How does a small helical protein hold on to a surface that mixes greasy strands with charged and polar side chains? It has to cover hydrophobic groups without leaving polar ones stranded, away from water and short of a partner. That is the problem posed by this site on a bacterial DUF3788 domain-containing protein. All structures and outcomes here come from a computational model, so the effects are plausible predictions that no experiment has checked.

The target: MTEETSESPSRLLNPEPPSEAIVSAWLGKQAYSYWQRLGQWIDEHYPDVFNPEWLYGGKKHGWSLRYKKSKSFCTFVPEKNRFLLVIVFGKSEREKVDALQPNLSKPTQSAYDAAPTYTDGKWLLLEINSLSILKDVELLLSAKRKPKSVRSVF

The starting binder, a three-helix minibinder of 70 residues: EEEEDAEDAARFLAELLFLARQSYSPEEAEELDKLHSLFSRRASKAGKGDYPELFEAFEKKIDKIIRASQ

The two are predicted to dock like this:
Amino acid sequence: MTEETSESPSRLLNPEPPSEAIVSAWLGKQAYSYWQRLGQWIDEHYPDVFNPEWLYGGKKHGWSLRYKKSKSFCTFVPEKNRFLLVIVFGKSEREKVDALQPNLSKPTQSAYDAAPTYTDGKWLLLEINSLSILKDVELLLSAKRKPKSVRSVF
Amino acid sequence: EEEEDAEDAARFLAELLFLARQSYSPEEAEELDKLHSLFSRRASKAGKGDYPELFEAFEKKIDKIIRASQ
């Protein structure tokens, strides 16, 4: 099954929060590898900060995994063979992202520019389908919350 | 006192509505942007336990808007 399958019906609808085995099978090998890498990156750079929570959004939207402390950090959305990520930027966070925009890849810049701004923030949706986009996400998340002491080797 | 729970519910509903809009045209997305603030405000009044029913009610409003714009 490919991304041409309807995205809304492609959500996980299990009666219980999905296990990692269920997520792995749903996302497929490549998308699940990005899911694992981002989750590990968050754990390494924000140790013991977040308590990820599975939330069920009804039959149309299924399960999503929200990373939050007092406020939302990001949301992992598993679709059939696709890993989607939602990030919401408040006003001060947008100022930080605006300063780093030239360092983002073009697909991420385009998605950020197109992202709608509401009274509750600027809402970015990204499909995580490459290491380049994953690296952009690390920069974007760092702008939302300063990571613990980490050294970039690149 | 229940305002923080309602605010959390409003954020979650807004996330669901935001994800739903990815299948709509740019013109329909503009109308959904207006509804986002409305849904967020109304969801902040709803209890957390009503997330699925609240979202279904607002999805019906979205469907009506899309049909009316055709």
């Amino acid at each position: 099954m490919t991304e041409e399958t309807s995205e809304s019906p492609s959500r996980l609808l299990n009666p219980e929060p999905p296990s990692e085995a269920i997520v792995s099978a749903w996302l497929g090998k490549q998308a699940y590898s990005y899911w694992q890498r981002l989750g590990q990156w968050i754990d390494e750079h924000y140790p013991d900060v977040f308590n990820p929570e599975w939330l069920y959004g009804g039959k149309k939207h299924g399960w999503s995994l929200r990373y939050k402390k007092s406020k939302s950090f990001c949301t992992f959305v598993p679709e059939k063979n696709r890993f989607l990520l939602v990030i919401v930027f408040g006003k001060s966070e947008r100022e930080k992202v605006d300063a780093l925009q030239p360092n983002l890849s073009k697909p991420t810049q385009s998605a950020y520019d197109a992202a709608p701004t509401y009274t509750d923030g600027k809402w970015l949706l990204l499909e995580i389908n490459s290491l380049s986009i994953l690296k952009d996400v690390e920069l974007l998340l760092s702008a939302k919350r300063k990571p613990k002491s980490v050294r970039s080797v690149f | 006192e229940e305002e923080e729970d309602a605010e959390d519910a409003a954020r979650f509903l807004a996330e669901l509505l935001f994800l739903a809009r990815q299948s709509y045209s740019p013109e329909e997305a503009e109308e959904l942007d207006k509804l986002h603030s409305l849904f967020s405000r109304r969801a902040s009044k709803a209890g957390k336990g009503d997330y699925p029913e609240l979202f279904e009610a607002f999805e019906k409003k979205i469907d009506k808007i899309i049909r009316a714009s055709q």

Each variant is built on the baseline, the best design so far, and judged against it. Swaps are always in the binder.

Is Ser37Gln/Phe55Met predicted to weaken or strengthen binding? It strengthens it greatly. On helix 2, Ser37 only grazes the target's Tyr118 and Thr119. The longer Gln37 packs against Tyr118 and hydrogen-bonds to Thr119, including its backbone. Binder position 55, on helix 3, makes no lasting contact either way. Glutamine's reach is the likelier explanation, though the swaps are not separated. Both enter the baseline.

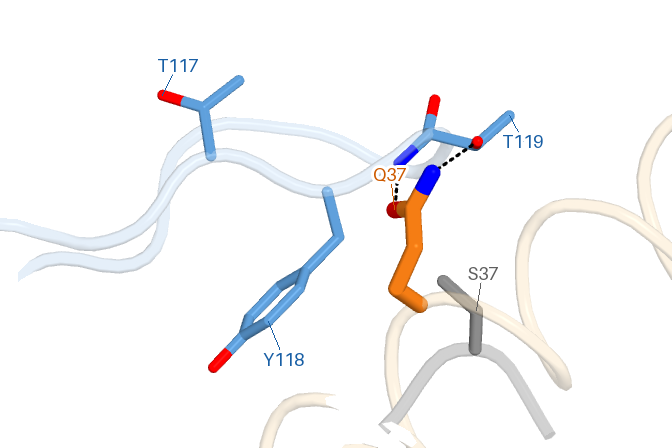
Ser37Gln beside the target's Tyr118 and Thr119, with the old side chain gray, the new one orange and target residues blue. Throughout, dashed lines are the polar contacts of just the one model drawn; a bond that most other predictions lack is treated as absent in the text.

Which word fits the predicted binding of Asp33Val/His36Tyr, stronger or weaker? Much weaker, and the model cannot place this variant reliably. In the baseline, both helix 2 residues lie against the target's Tyr118: Asp33 hydrogen-bonds to it, while His36 also touches Trp123 and bonds to Asp120. Valine has no hydrogen-bonding side chain and tyrosine outgrows histidine, so either could be responsible.

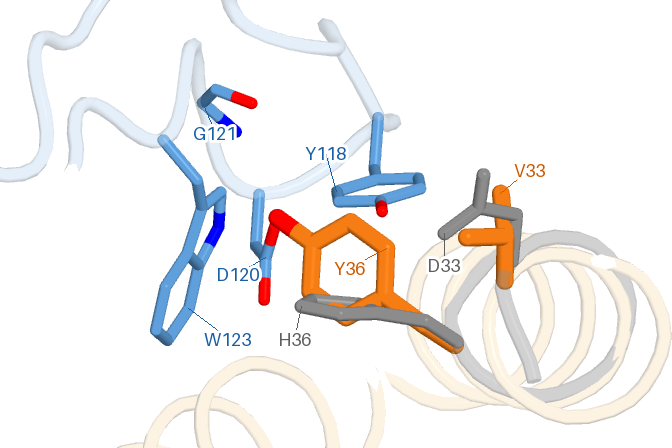
Asp33Val/His36Tyr laid onto the baseline pose, near the target's Tyr118, Asp120 and Trp123.

Is the Asp8Ser/Arg41Glu variant expected to bind more tightly than the baseline? No, binding is essentially unchanged. On helix 1, Ser8 trades aspartate's salt bridges with the target's Arg66 and Lys68 for a hydrogen bond to Arg66. Binder position 41 merely brushes the target's Thr119 with either charge. The salt bridges may be worth little, unless the second swap masks their loss. Neither swap is kept.

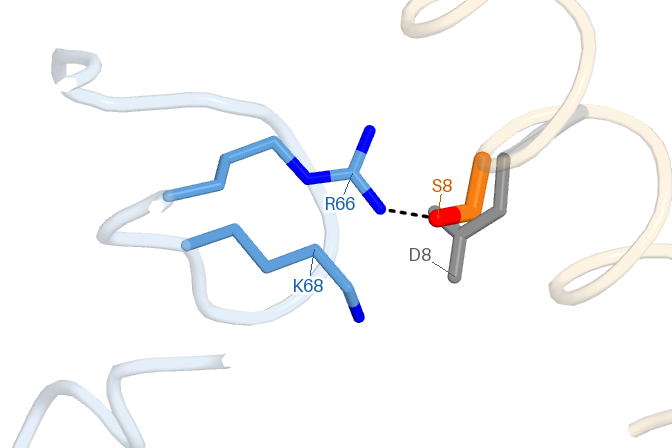
Asp8Ser next to the target's Arg66 and Lys68.

Would Arg11His/Phe12His make the modelled binder worse or better? Better. The binder's Arg11 hardly meets the target's Arg66, Ser72 and Trp123, whereas His11 packs against all three and hydrogen-bonds to Ser72. A compact, mostly neutral ring plausibly suits Arg66 better than another positive charge. Next along helix 1, His12 keeps phenylalanine's contact with the target's Leu55 but gives up Tyr56 and Gly57. The pair is carried forward.

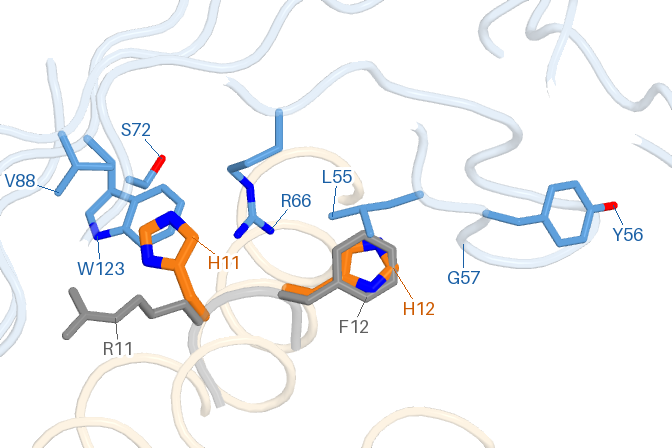
Arg11His/Phe12His with the target's Leu55, Tyr56, Gly57, Arg66, Ser72 and Trp123.

Would a His11Asp/His36Ala variant lose grip on the target? Yes, its predicted grip loosens sharply, leaving no trustworthy pose. The swaps remove the rings that meet the target's Trp123 from helices 1 and 2, and alanine cannot replace His36's bond to the target's Asp120. Either loss could matter.

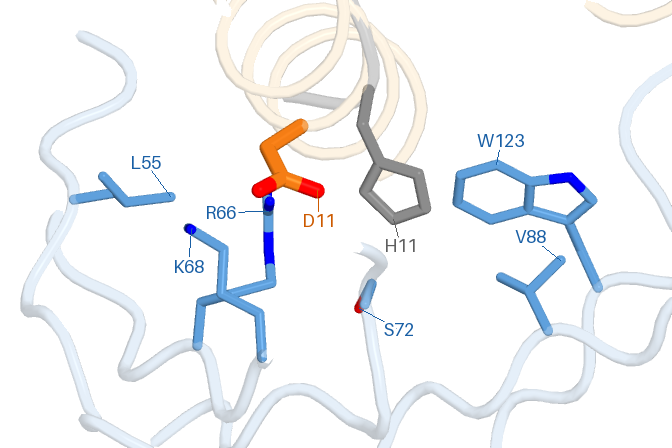
His11Asp, laid onto the baseline pose, near the target's Arg66, Ser72 and Trp123.

What does Arg41Glu/Ile62Phe do to the modelled interaction? It tightens it. Ile62 has no stable contact, but the larger Phe62 reaches from helix 3 to the target's His61. Glu41 still only skims the target's Thr119. The new ring contact may explain the gain, which comes even though the binder's His11 and Gln22 lose hydrogen bonds to Ser72 and Glu79, respectively. Both swaps stay.

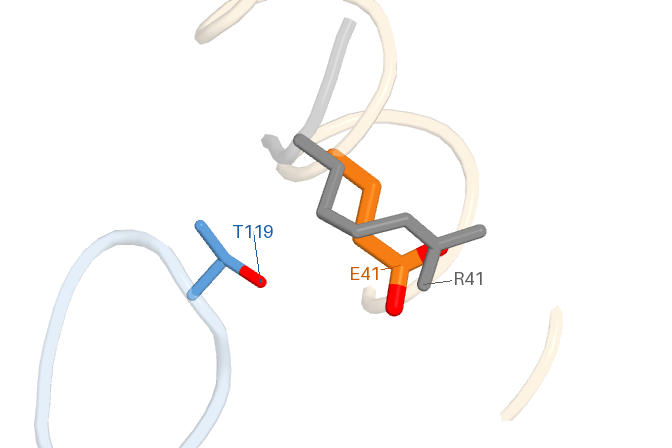
Arg41Glu near the target's Thr119.

Does Leu16Gln/Asp33Tyr weaken or strengthen predicted binding? It weakens it severely. On helix 1, Gln16 keeps leucine's contacts with the target's Gly57 and His61. Tyr33 packs on the target's Pro116 and Tyr118 but loses aspartate's hydrogen bond. The binder's His36 and Gln37 also lose their bonds to Asp120 and Thr119, although Ser40 gains one to the Asp120 backbone. The bulky tyrosine may unsettle helix 2, but a polar residue at 16 could also cost.

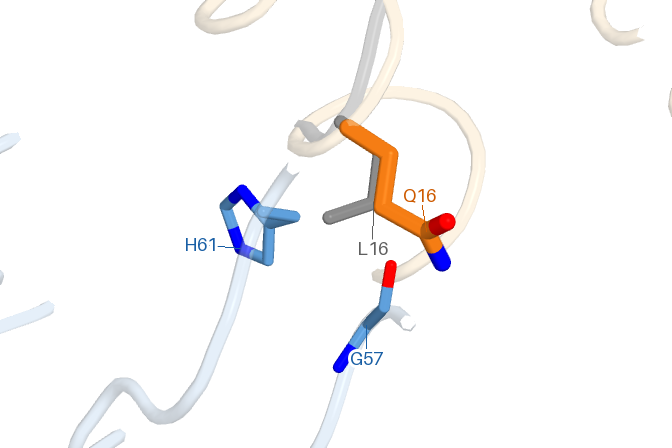
Leu16Gln against the target's Gly57 and His61.

Is Phe18Trp/Asp33Ser predicted to bind more strongly or more weakly? Far more weakly, with no dependable placement. Phe18, on helix 1, nestles among the target's Val86, Pro116, Trp123, Leu124 and Leu125, where tryptophan may not fit. Serine may also be too short to bond to the target's Tyr118 as Asp33 does.

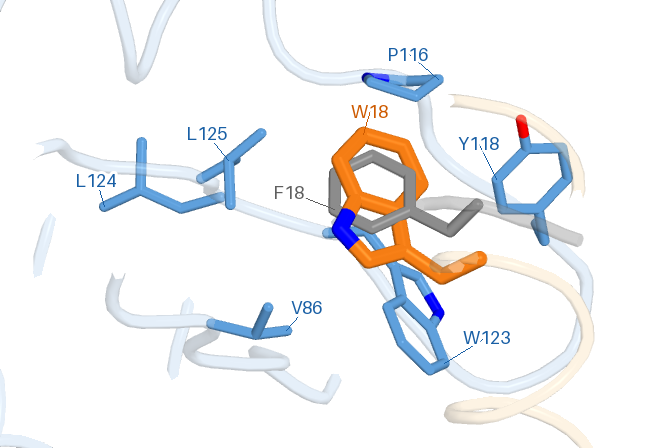
Phe18Trp amid the target's Val86, Pro116, Trp123, Leu124 and Leu125.

Does Ile66Glu bind more tightly than the baseline in the model? Yes. On helix 3, Ile66 scarcely touches the target's Lys60, while Glu66 hydrogen-bonds to the target's His61. A carboxylate seems well suited to this basic edge. The binder's Gln22 also regains its bond to Glu79 and leaves Leu125. This single swap joins the baseline.

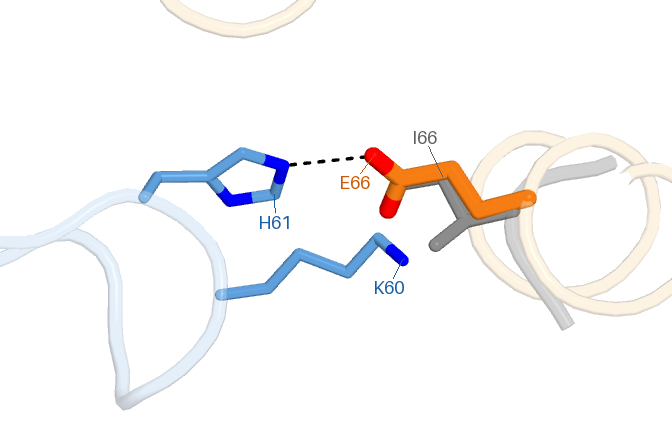
Ile66Glu beside the target's Lys60 and His61.

Would Glu15Lys/Leu16Phe be expected to make binding worse or better? Much worse. Lys15 still packs on the target's Thr75 and Trp123 but loses glutamate's hydrogen bond to Thr75, and its positive charge may sit poorly near the target's Arg66. Phe16 keeps leucine's partners, yet the binder's Glu66 loses its bond to His61.

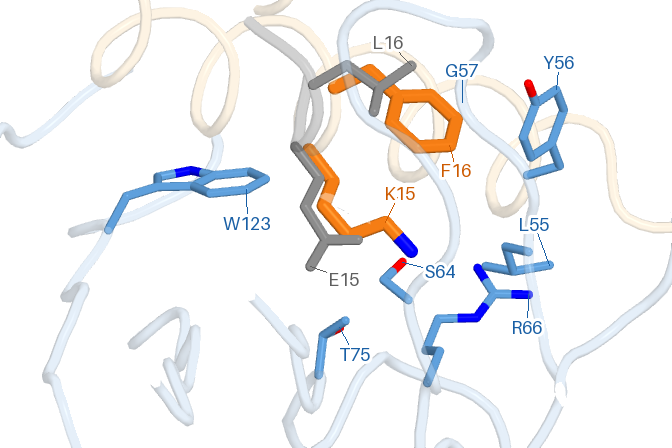
Glu15Lys/Leu16Phe with the target's Gly57, Arg66, Thr75 and Trp123.

Would Glu7Ala/Ser40Ala loosen the binder's grip? No, the computed grip stays about the same. Position 7, on helix 1, has no regular partner. On helix 2, Ala40 loses serine's hydrogen bond to the target's Thr119 backbone but still packs against Thr119 and Asp120. The baseline stands.

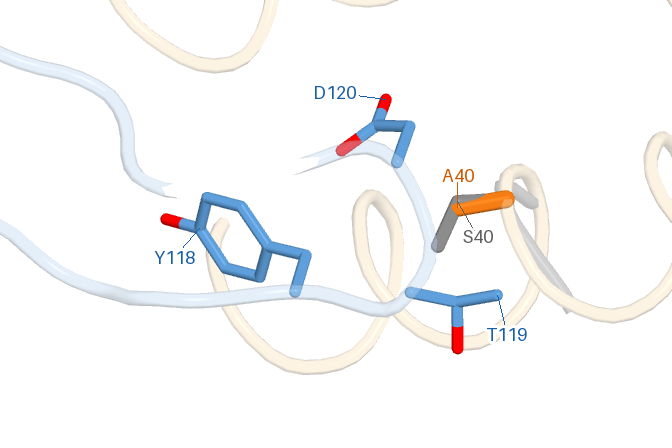
Ser40Ala near the target's Thr119 and Asp120.

What is Ser25Asn/Ser40Ala predicted to do to the interaction? Nothing notable. Binder position 25 lies in a loop and engages the target with neither side chain. Ala40 again packs without the hydrogen bond, and the binder's Gln22 picks up contact with Leu125. Neither swap is adopted.

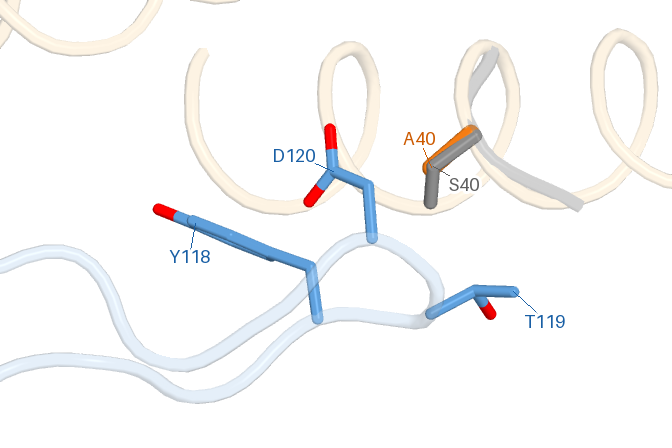
Ser40Ala by the target's Tyr118, Thr119 and Asp120.

Does Ser40Ala alone weaken or strengthen modelled binding? Neither; it is steady. Elsewhere, the binder's His12 gains contact with Tyr56 and its Asp8 nears the like-charged Glu53. The serine hydroxyl appears dispensable, perhaps because a small side chain packs adequately without it. Ser40 remains.

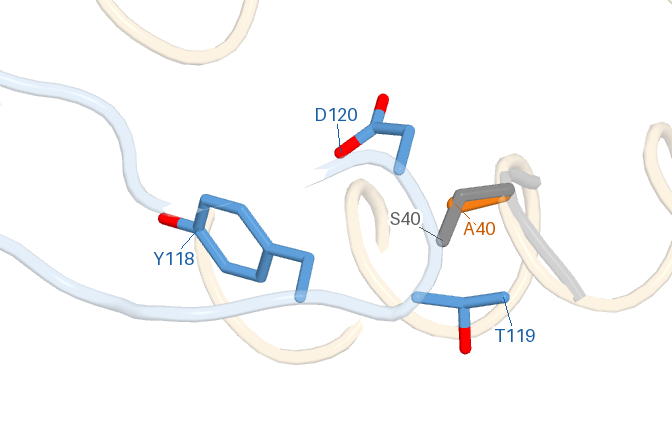
Ser40Ala with the target's Tyr118, Thr119 and Asp120.

Is predicted binding stronger or weaker with Leu16Phe alone? Weaker. Phe16 still meets the target's Gly57 and His61, but the binder's Phe62 loses His61, Arg21 loses Pro116, and Gln22 trades Glu79 for Leu125. The larger ring may crowd its neighbours. The drop is smaller than with Glu15Lys included, suggesting that lysine adds its own penalty.

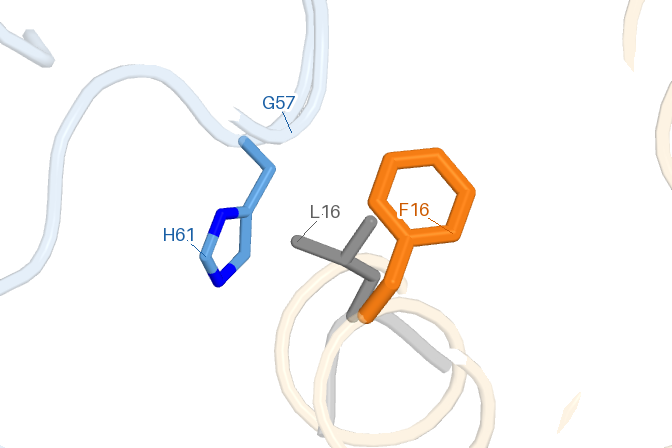
Leu16Phe against the target's Gly57 and His61.

Is Tyr24Leu/His36Trp expected to bind more tightly than the baseline? No, far more weakly. Loop position 24 has no lasting target contact. Trp36 still packs on the target's Tyr118 and Trp123 but loses the bond to Asp120, while the binder's Gln37 and Ser40 shed contacts along the same loop. Histidine probably offers the fitting mix of size and polarity, although a folding effect from Leu24 is possible.

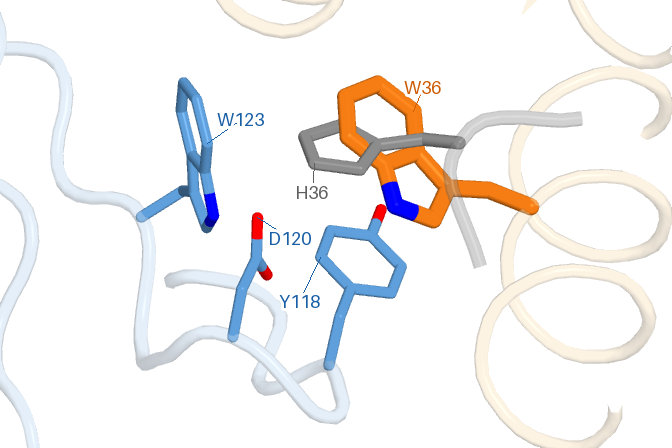
His36Trp among the target's Tyr118, Asp120 and Trp123.

Would Phe62Pro make binding worse or better, as modelled? Worse. Pro62 no longer reaches the target's His61, and the binder's Glu66 loses its bond there too. New contacts from the binder's Gln22 to the target's Arg11 and Leu125 do not compensate. Besides removing the aromatic ring, proline may distort helix 3.

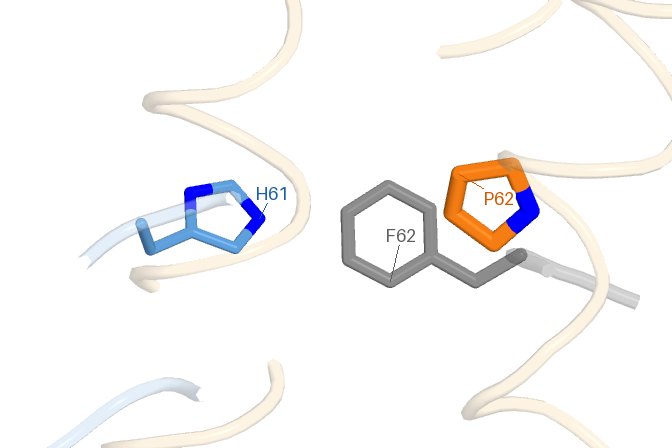
Phe62Pro near the target's His61.

Would Asp5Glu/Ser40Ala lose grip on the target? No, its predicted grip holds about level. Binder position 5 makes no persistent contact with either acid, and Ala40 packs on the target's Thr119 and Asp120 as before. The baseline is unchanged.

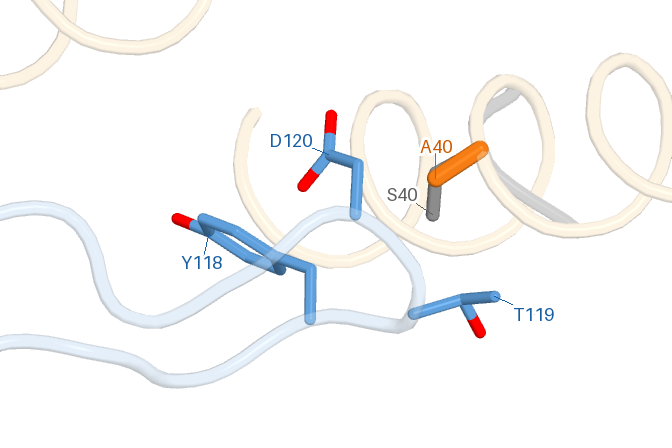
Ser40Ala alongside the target's Thr119 and Asp120.

The best design overall carries Arg11His/Phe12His/Ser37Gln/Arg41Glu/Phe55Met/Ile62Phe/Ile66Glu. It has a confidently modelled interface and is predicted to bind far better than the start.

Its sequence: EEEEDAEDAAHHLAELLFLARQSYSPEEAEELDKLHQLFSERASKAGKGDYPELMEAFEKKFDKIERASQ

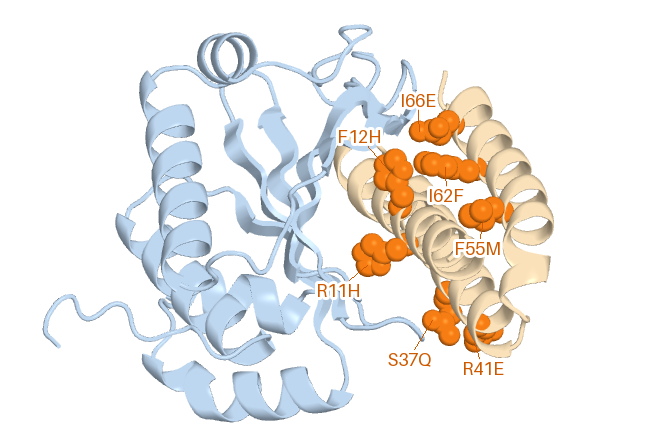
The final complex, with the target pale blue, the binder pale orange and side chains that differ from the start as orange spheres.

What does this target want from a binder? On helix 1, the predictions favor a hydrophobic centre, with Phe18 beside the target's Trp123 and Leu125, Leu19 on Val77 and Val86, and Leu16 rather than a bulkier ring at Gly57. Around it they favor Glu15 bonding to Thr75 and the histidine pair at 11 and 12. Asp8 pairs with the target's Arg66 and Lys68, but may be replaceable.

On helix 2, they favor polar side chains that both pack and hydrogen-bond along the target's loop from Tyr118 to Asp120: Asp33, His36 and Gln37. Serine or alanine serves at 40. On helix 3, they favor aromatic Phe62 and acidic Glu66 at the target's His61.

The predictions argue against phenylalanine at binder position 16 and proline at 62. Lysine at 15, aspartate at 11, tryptophan at 18 and any replacement of Asp33 or His36 also look risky, though each is seen only alongside another swap.